# Side-chain changes in a minibinder for a DUF3768 protein

Our target is a bacterial DUF3768 domain-containing protein: MHDTTDLSCARQRTERIALLNDAARQGRDRTARIVMTSGLLAEFSGDTVADSMMAQARLMAALRHCTFAPDSPERDFASMDVDGIKVLMKIDYFDTELAFGSEDPANPAMTRRVITLMRPADY

We start from this 64-residue minibinder: MEQLIQELTQAKDKKEVFEIVKENISKDDLIDIIEKLKKFIKENGKIDASLLKILEEYYKENYS

Co-folded model of the target and the binder:
């Protein structure tokens, strides 16, 4: 017999992690970092500072609205299409020193999230 | 690697935004940024509307 309390706790933990990941990708976590690979930025950037900033804003907007397959229940990995360019998103969980992996990704006090936007070739 | 748009959107308050602009963004770049951000917000809804207002205020205080 499955222990329904254990399954519920595991689902609650998974959803808590996913909600923290949503907050990070939507700009509600001041400790999170979004990293865009230089190869990805080169696909969108123009010649000016403003063009670079708008490319980054476009990528951040796509990140906020991205959708997730059922096989990513933590919502920590997605593929999206931005202006015909395939873009991958991956969230990694680090400790507060960014030295090692987080001991508990469901605990934001112990965790720093790094969101990497990249081309498939950069993965 | 720190990116300018992230730094501006993560700024604690208007004073921090002004410091970032003063140190990193020329007058001509600021004009260009404001114009493109207005267009981006029209096309994409209320993305960073508060940032646009702060940047416009910086321009008014420093260049008009």
């Amino acid at each position: 017999m499955h222990d329904t309390t254990d399954l519920s706790c595991a689902r609650q933990r998974t959803e808590r992690i996913a909600l923290l990941n949503d907050a990070a990708r939507q700009g509600r976590d001041r400790t999170a970092r979004i990293v865009m690979t230089s190869g990805l930025l080169a696909e969108f950037s123009g010649d000016t500072v403003a063009d670079s900033m708008m490319a980054q804003a476009r990528l951040m907007a796509a990140l906020r609205h991205c959708t997730f397959a059922p096989d990513s229940p933590e919502r920590d990995f997605a593929s999206m299409d931005v202006d015909g360019i395939k873009v991958l998103m991956k969230i990694d969980y680090f400790d507060t020193e960014l030295a090692f992996g987080s001991e508990d990704p469901a605990n934001p006090a112990m965790t720093r999230r790094v969101i990497t936007l990249m081309r498939p070739a950069d993965y | 690697m720190e990116q300018l748009i992230q730094e501006l959107t993560q700024a604690k308050d208007k004073k921090e935004v002004f410091e970032i602009v003063k140190e990193n963004i020329s007058k001509d770049d600021l004009i260009d940024i404001i114009e493109k951000l207005k267009k981006f917000i029209k096309e994409n809804g209320k993305i960073d509307a508060s940032l646009l207002k702060i940047l416009e205020e910086y321009y008014k205080e420093n260049y008009s």

Nothing here has been assayed: the structures and all effects on binding are a model's predictions.

## K12S

Relative to the starting design, our first template, K12S makes the predicted interaction with the target weaker. The binder's K12 sits in a loop and only grazes target R30. With serine there, the model cannot place the binder reliably, which so faint a contact hardly explains. We keep the lysine.

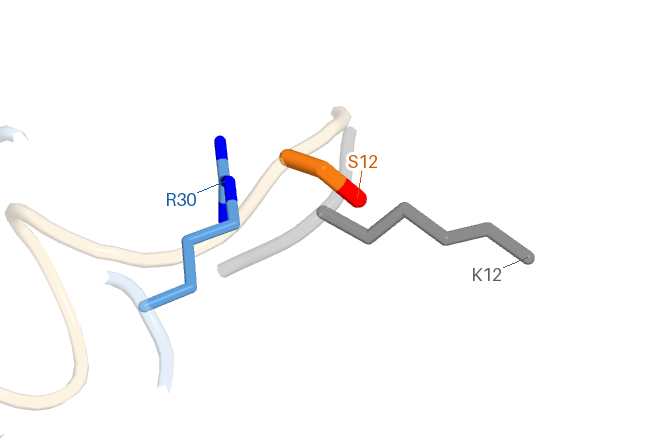
K12S beside target R30, with the old side chain in gray, the new one in orange and the target in blue. In every panel, a dashed line is a polar contact in that particular model; the description keeps to bonds found in a majority of the models.

## I5E

I5E weakens predicted binding. In the binder's first helix, I5 rests against target M53 and Q56, whereas the glutamate mutant finds no convincing docked position. A plausible reading is that a charge pays a price for shedding water beside a greasy methionine. The template stays as it is.

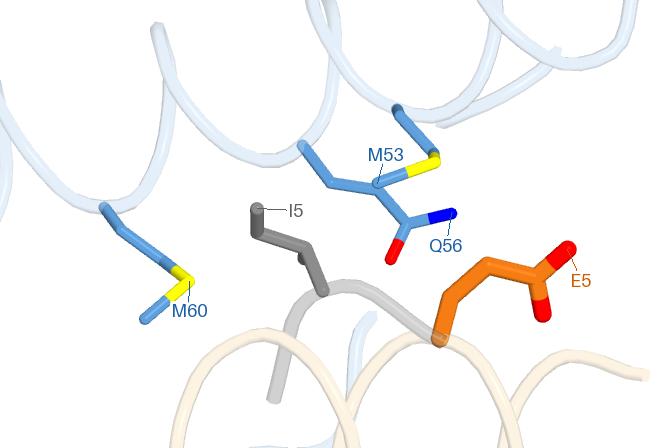
I5E, overlaid on the template's pose, with target M53, Q56 and M60.

## Q3W

The predicted outcome of Q3W is a loss of binding. From the loop before the first helix, the binder's Q3 hydrogen-bonds to the backbone of target I34. Tryptophan trades that flexible amide for a large, rigid ring system, and the binder's placement becomes uncertain. Perhaps the ring cannot reproduce the bond.

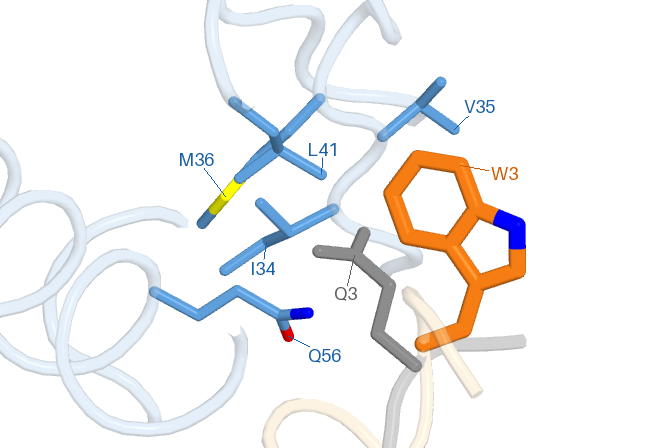
Q3W near target I34, V35, M36, L41 and Q56.

## Q3Y

Swapping in Q3Y is expected to leave us with a weaker binder. Tyrosine has a hydroxyl that might stand in for glutamine's bond to target I34, yet no dependable complex emerges. Together, the two aromatic mutants suggest that this stretch of target backbone prefers a slim polar partner, so Q3 stays.

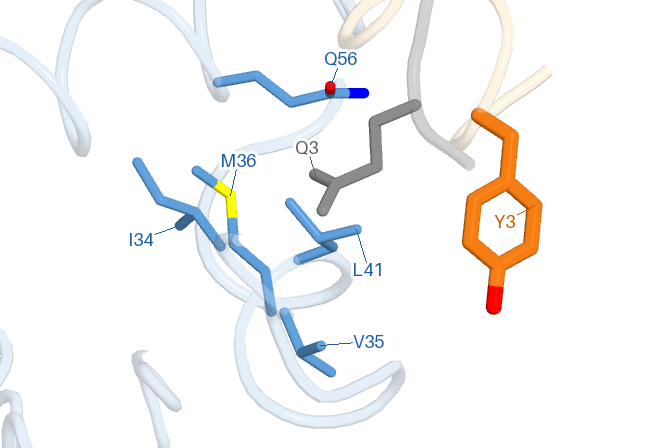
Q3Y, overlaid on the template's pose, with target I34, V35 and M36.

## K36V

Compared with the template, K36V makes the modelled interaction weaker. We are now on the binder's third helix, where K36 forms a salt bridge with target D51 and lies against target M54. The mutant has no well-defined bound arrangement. Valine is uncharged and probably too short to replace either contact, and we retain lysine.

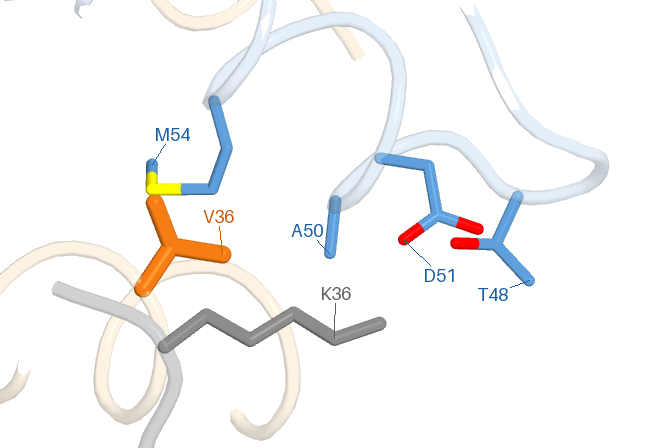
K36V, overlaid on the template's pose, with target T48, A50, D51 and M54.

## I33F

I33F weakens computed binding. Also on the third helix, the binder's I33 nestles against target A50 and M53. Phenylalanine is hydrophobic too, but the model loses confidence in the docking. The trouble may be shape, with a broad ring fitting poorly where a branched chain sits comfortably. I33 remains.

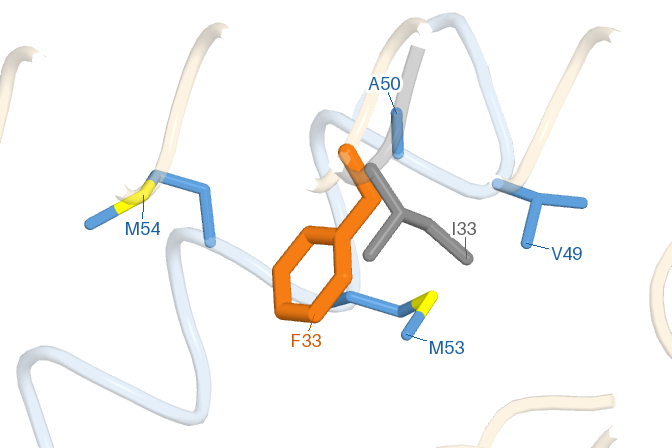
I33F among target V49, A50, M53 and M54.

## I5F

The outcome of I5F is a predicted gain in binding. Phenylalanine keeps isoleucine's contacts with target M53 and Q56 and extends to A57 and M60, while its backbone hydrogen-bonds to Q56. The ring seems to cover more of the target helix's nonpolar face.

Nearby, binder Q3 gains a bond to the backbone of target M36 and a contact with target L41, while binder Q6 lets go of target M60. This mutant becomes the template.

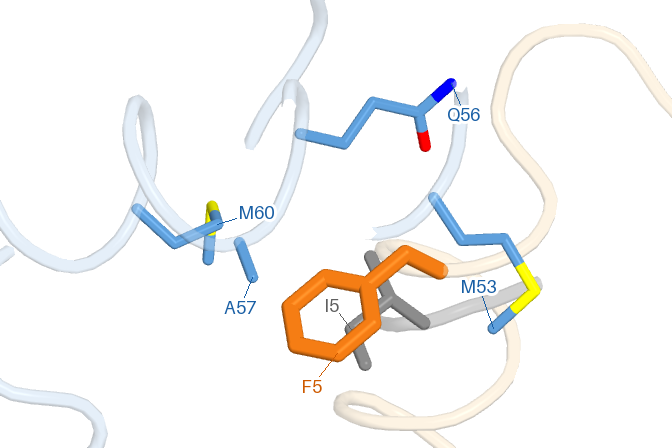
I5F against target M53, Q56, A57 and M60.

## L4V

Swapping in L4V should, by the model's account, give a much weaker binder. In the first helix, the binder's L4 leans on target M53; with valine, no reliable complex is found. Valine is shorter and less favorable in helices, so either reach or local structure could be suffering. We keep L4.

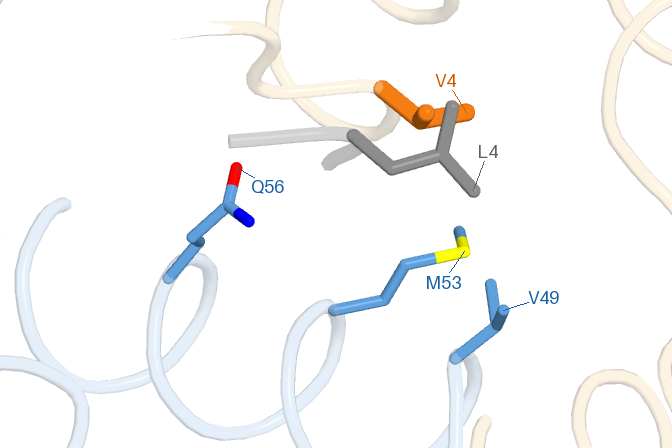
L4V near target V49, M53 and Q56.

## D48F

Relative to the template, D48F makes the predicted interaction far stronger. The binder's D48, in a loop, has no lasting contact with the target, but phenylalanine settles onto target A57 and M60. Its neighbor I47 now meets target A61 and R64, although binder Q3 loses target L41 and binder F40 loses target M54.

Replacing a carboxylate with a ring appears to draw this loop onto the nonpolar patch that binder F5 already uses. We carry D48F forward alongside I5F.

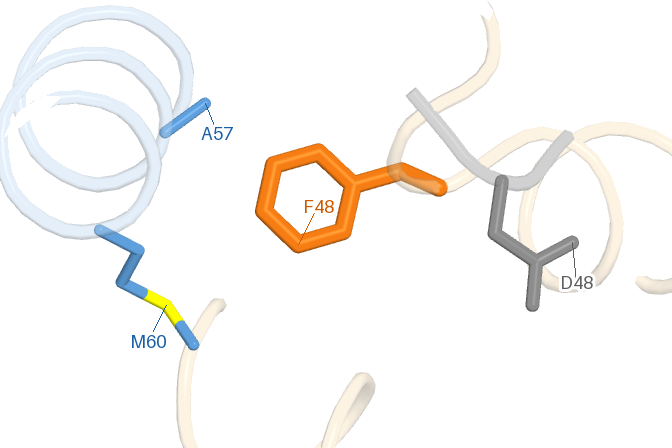
D48F with target A57 and M60, the earlier binder overlaid on the mutant's pose.

## D32E

D32E leaves predicted binding essentially unchanged. On the third helix, the binder's D32 touches target A50. The longer glutamate keeps that contact and both touches and hydrogen-bonds to target T48, but it brings its negative charge near target D51. These effects may cancel.

Elsewhere, binder Q3 picks up a bond to the backbone of target I34 and packing against M36, while binder K36 loses target A50. The template keeps D32.

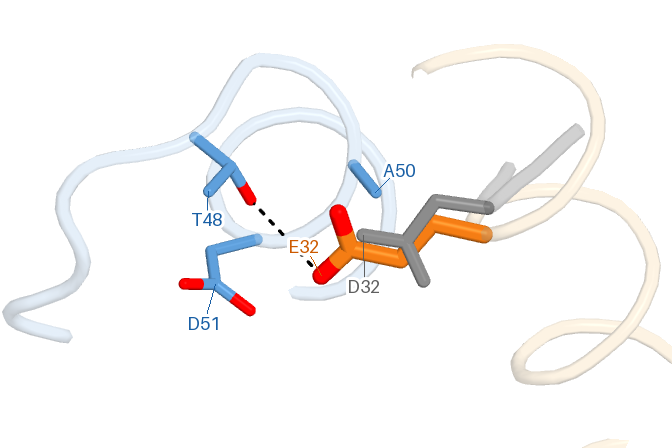
D32E beside target T48, A50 and D51.

## I33V/I47F

The computed outcome of I33V/I47F is no real change in binding. The binder's V33 still reaches target A50 and M53, and its F47 adds target H65 to the loop's contacts with A61 and R64. Binder Q3, F5 and Q6 also gain contacts, with target L41, M54 and Q56 respectively. Extra contacts, then, need not improve a design. Both changes may be neutral, or they may offset each other; we adopt neither.

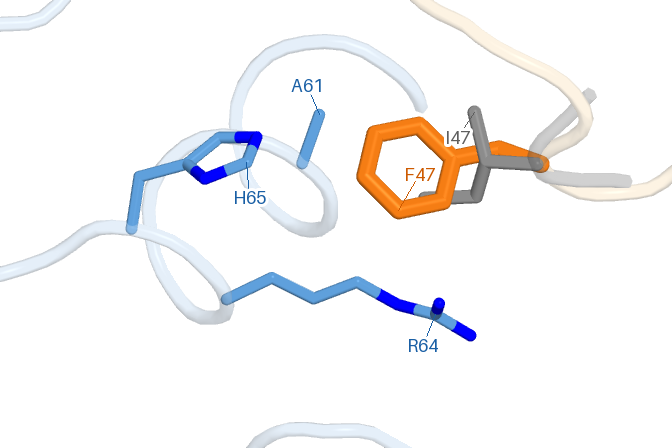
I47F with target A61, R64 and H65.

## D29L/F40Y

Swapping in D29L/F40Y is predicted to give a stronger binder. Both changes lie on the binder's third helix. L29 contacts target V49, as aspartate does, but offers it a nonpolar partner. Y40 keeps the ring against target A57 and R58, adds M54, and hydrogen-bonds to the backbone of A57, which phenylalanine's side chain cannot do.

Farther away, binder E2 gains a hydrogen bond to target S38 and gives up its backbone bond to target Q56. Binder Q6 now bonds to that Q56, and binder Q10 rests on target I34. We cannot divide the credit between the changes, and both enter the template.

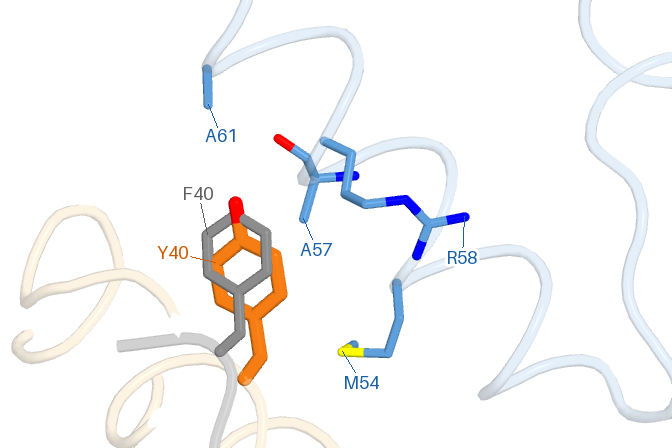
F40Y against target M54, A57, R58 and A61.

## E2I/K36Y

Against this template, E2I/K36Y makes the modelled interaction far weaker. In the binder's opening loop, E2 bonds to target S38 and touches L41. Binder K36 pairs with target D51, bonds to T48 and lies along A50 and M54. The mutant cannot be docked with confidence. Losing polar partnerships at both sites is a likely cause, though either change could dominate, and both are dropped.

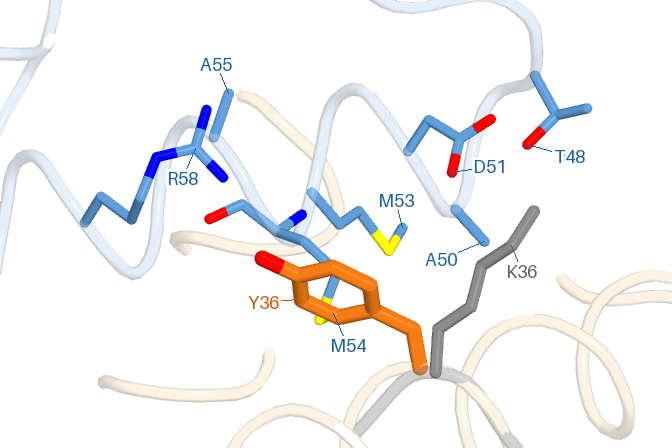
K36Y, overlaid on the template's pose, with target T48, A50, D51 and M54.

## I33W

I33W sharply weakens predicted binding. Where the template's I33 touches target M53, tryptophan touches both M53 and M54, and binder L29 gains target A50. But binder F5 loses target M53, and binder E2 loses target S38 and L41. The bulky ring may wedge other parts of the interface apart, which would fit the earlier I33F result. We stay with isoleucine.

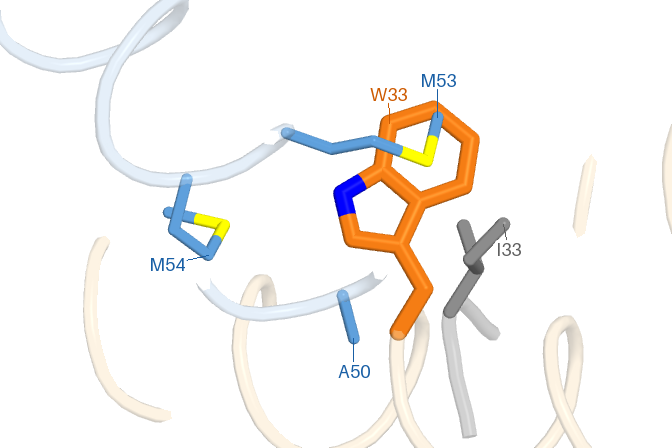
I33W against target A50, M53 and M54.

## E2L/L29Y

The outcome of E2L/L29Y is a large predicted loss of binding, with no trustworthy complex to inspect. Leucine cannot make binder E2's side-chain bond to target S38, and tyrosine puts a larger, more polar group where binder L29 meets target V49. Either could be responsible, so the template keeps both residues.

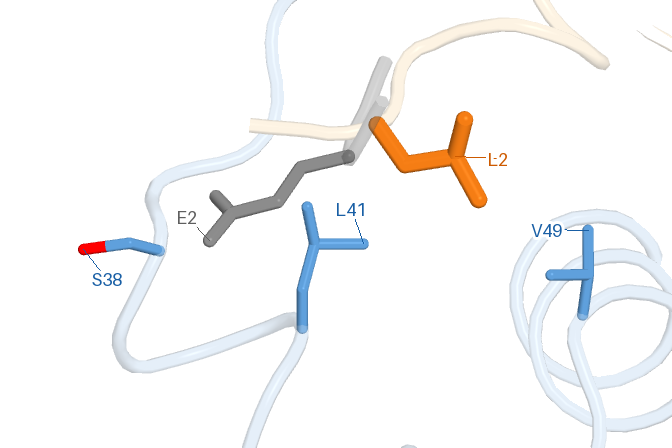
E2L near target S38, L41 and V49.

## F5N

Swapping in F5N is expected to leave a far weaker binder. The template's F5 spans target M53, Q56, A57 and M60, while the mutant has no settled position on the target. Small, polar asparagine is presumably a poor match for this largely hydrophobic surface, echoing glutamate at the same position.

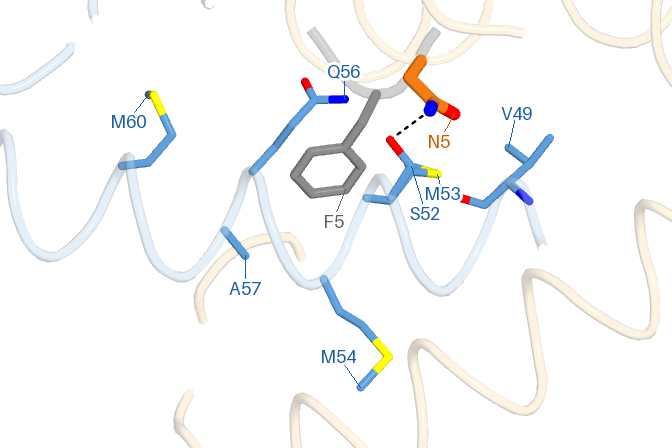
F5N among target M53, Q56, A57 and M60.

## F5L

Relative to the template, F5L makes the computed interaction much weaker. Leucine preserves hydrophobic character, yet the docking again becomes unreliable. Since isoleucine also trails phenylalanine here, greasiness alone seems insufficient: spanning target M53 through M60 probably takes the ring's breadth and flat shape. F5 stays.

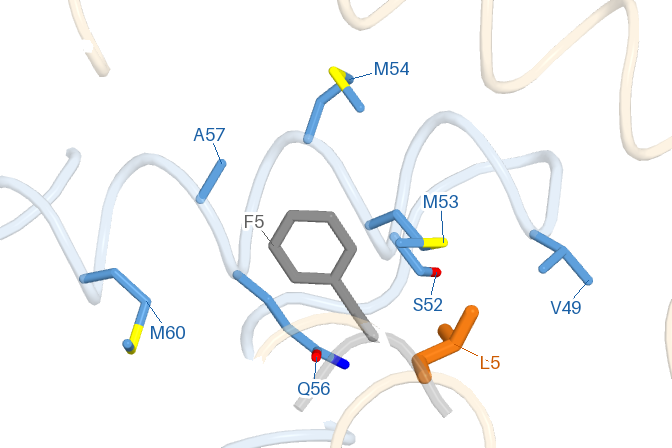
F5L among target M53, Q56, A57 and M60.

## Q10V/I47W

Q10V/I47W greatly weakens modelled binding. From the first helix, binder Q10 contacts target R33 and I34 and bonds to the I34 backbone, while binder I47 lies against target A61 and R64. Valine lacks the amide for that bond, and tryptophan may crowd the loop. With two changes and no credible bound structure, we cannot tell which matters more. Neither is kept.

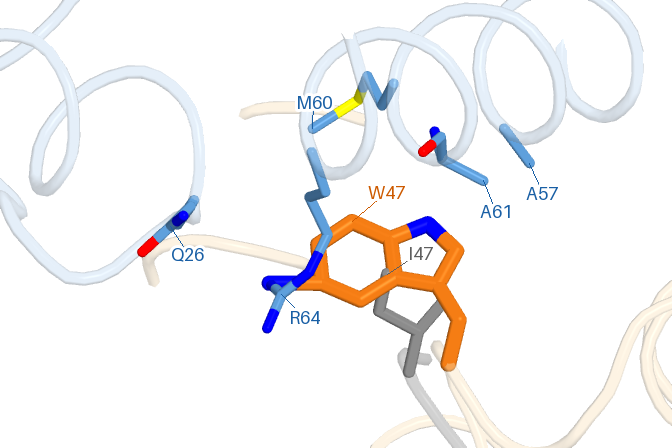
I47W near target A57, M60, A61 and R64.

## L4F/Y40F

The predicted outcome of L4F/Y40F is a large loss of binding. Binder F4 touches target M53, as leucine does. Binder F40 holds on to target A57 and R58 but loses tyrosine's contact with M54 and its bond to the A57 backbone.

Binder E2 also trades target S38 and L41 for a backbone bond to target Q56, and binder Q3 loses its bond to target M36. The missing hydroxyl may contribute, but so may a larger residue 4 disturbing the neighboring loop. The template stands.

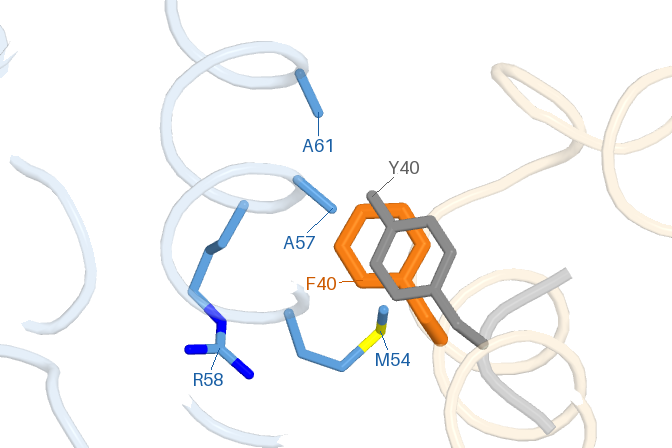
Y40F against target M54, A57, R58 and A61.

## I5F/D29L/F40Y/D48F

Our best design combines I5F/D29L/F40Y/D48F. Its interface is confidently modelled, and it is predicted to bind far better than the starting design.

Here is its sequence: MEQLFQELTQAKDKKEVFEIVKENISKDLLIDIIEKLKKYIKENGKIFASLLKILEEYYKENYS

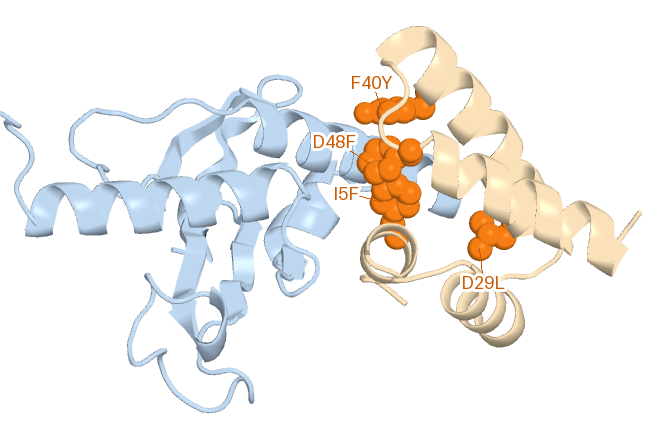
The whole final complex, with the target in pale blue, the binder in pale orange and the I5F/D29L/F40Y/D48F side chains as orange spheres.

So what does this target want? Above all, the predictions favor covering its helical face around M53, A57 and M60. Phenylalanines at binder positions 5 and 48 have the clearest support, since each helps as a single change. Around them, the model prefers leucine at 4 and a compact aliphatic residue at 33, both against target M53, with binder I47 covering target A61 and R64. Binder L29 and Y40 are favored as a pair, offering a nonpolar partner to target V49 and a hydroxyl to the backbone of target A57.

Among polar contacts, the predictions favor glutamine at binder position 3 for the target's strand backbone, and lysine at 36 for target D51. Binder E2 and Q10 also look worth keeping, although they are only ever changed alongside another residue.

The choices to avoid, on these predictions, are polar or smaller aliphatic residues at binder position 5, valine at 4 or 36, serine at 12, and aromatic rings at 3 or 33. A ring seems to pay where it can spread over open nonpolar surface, and to cost where it displaces a hydrogen bond or crowds a snug fit.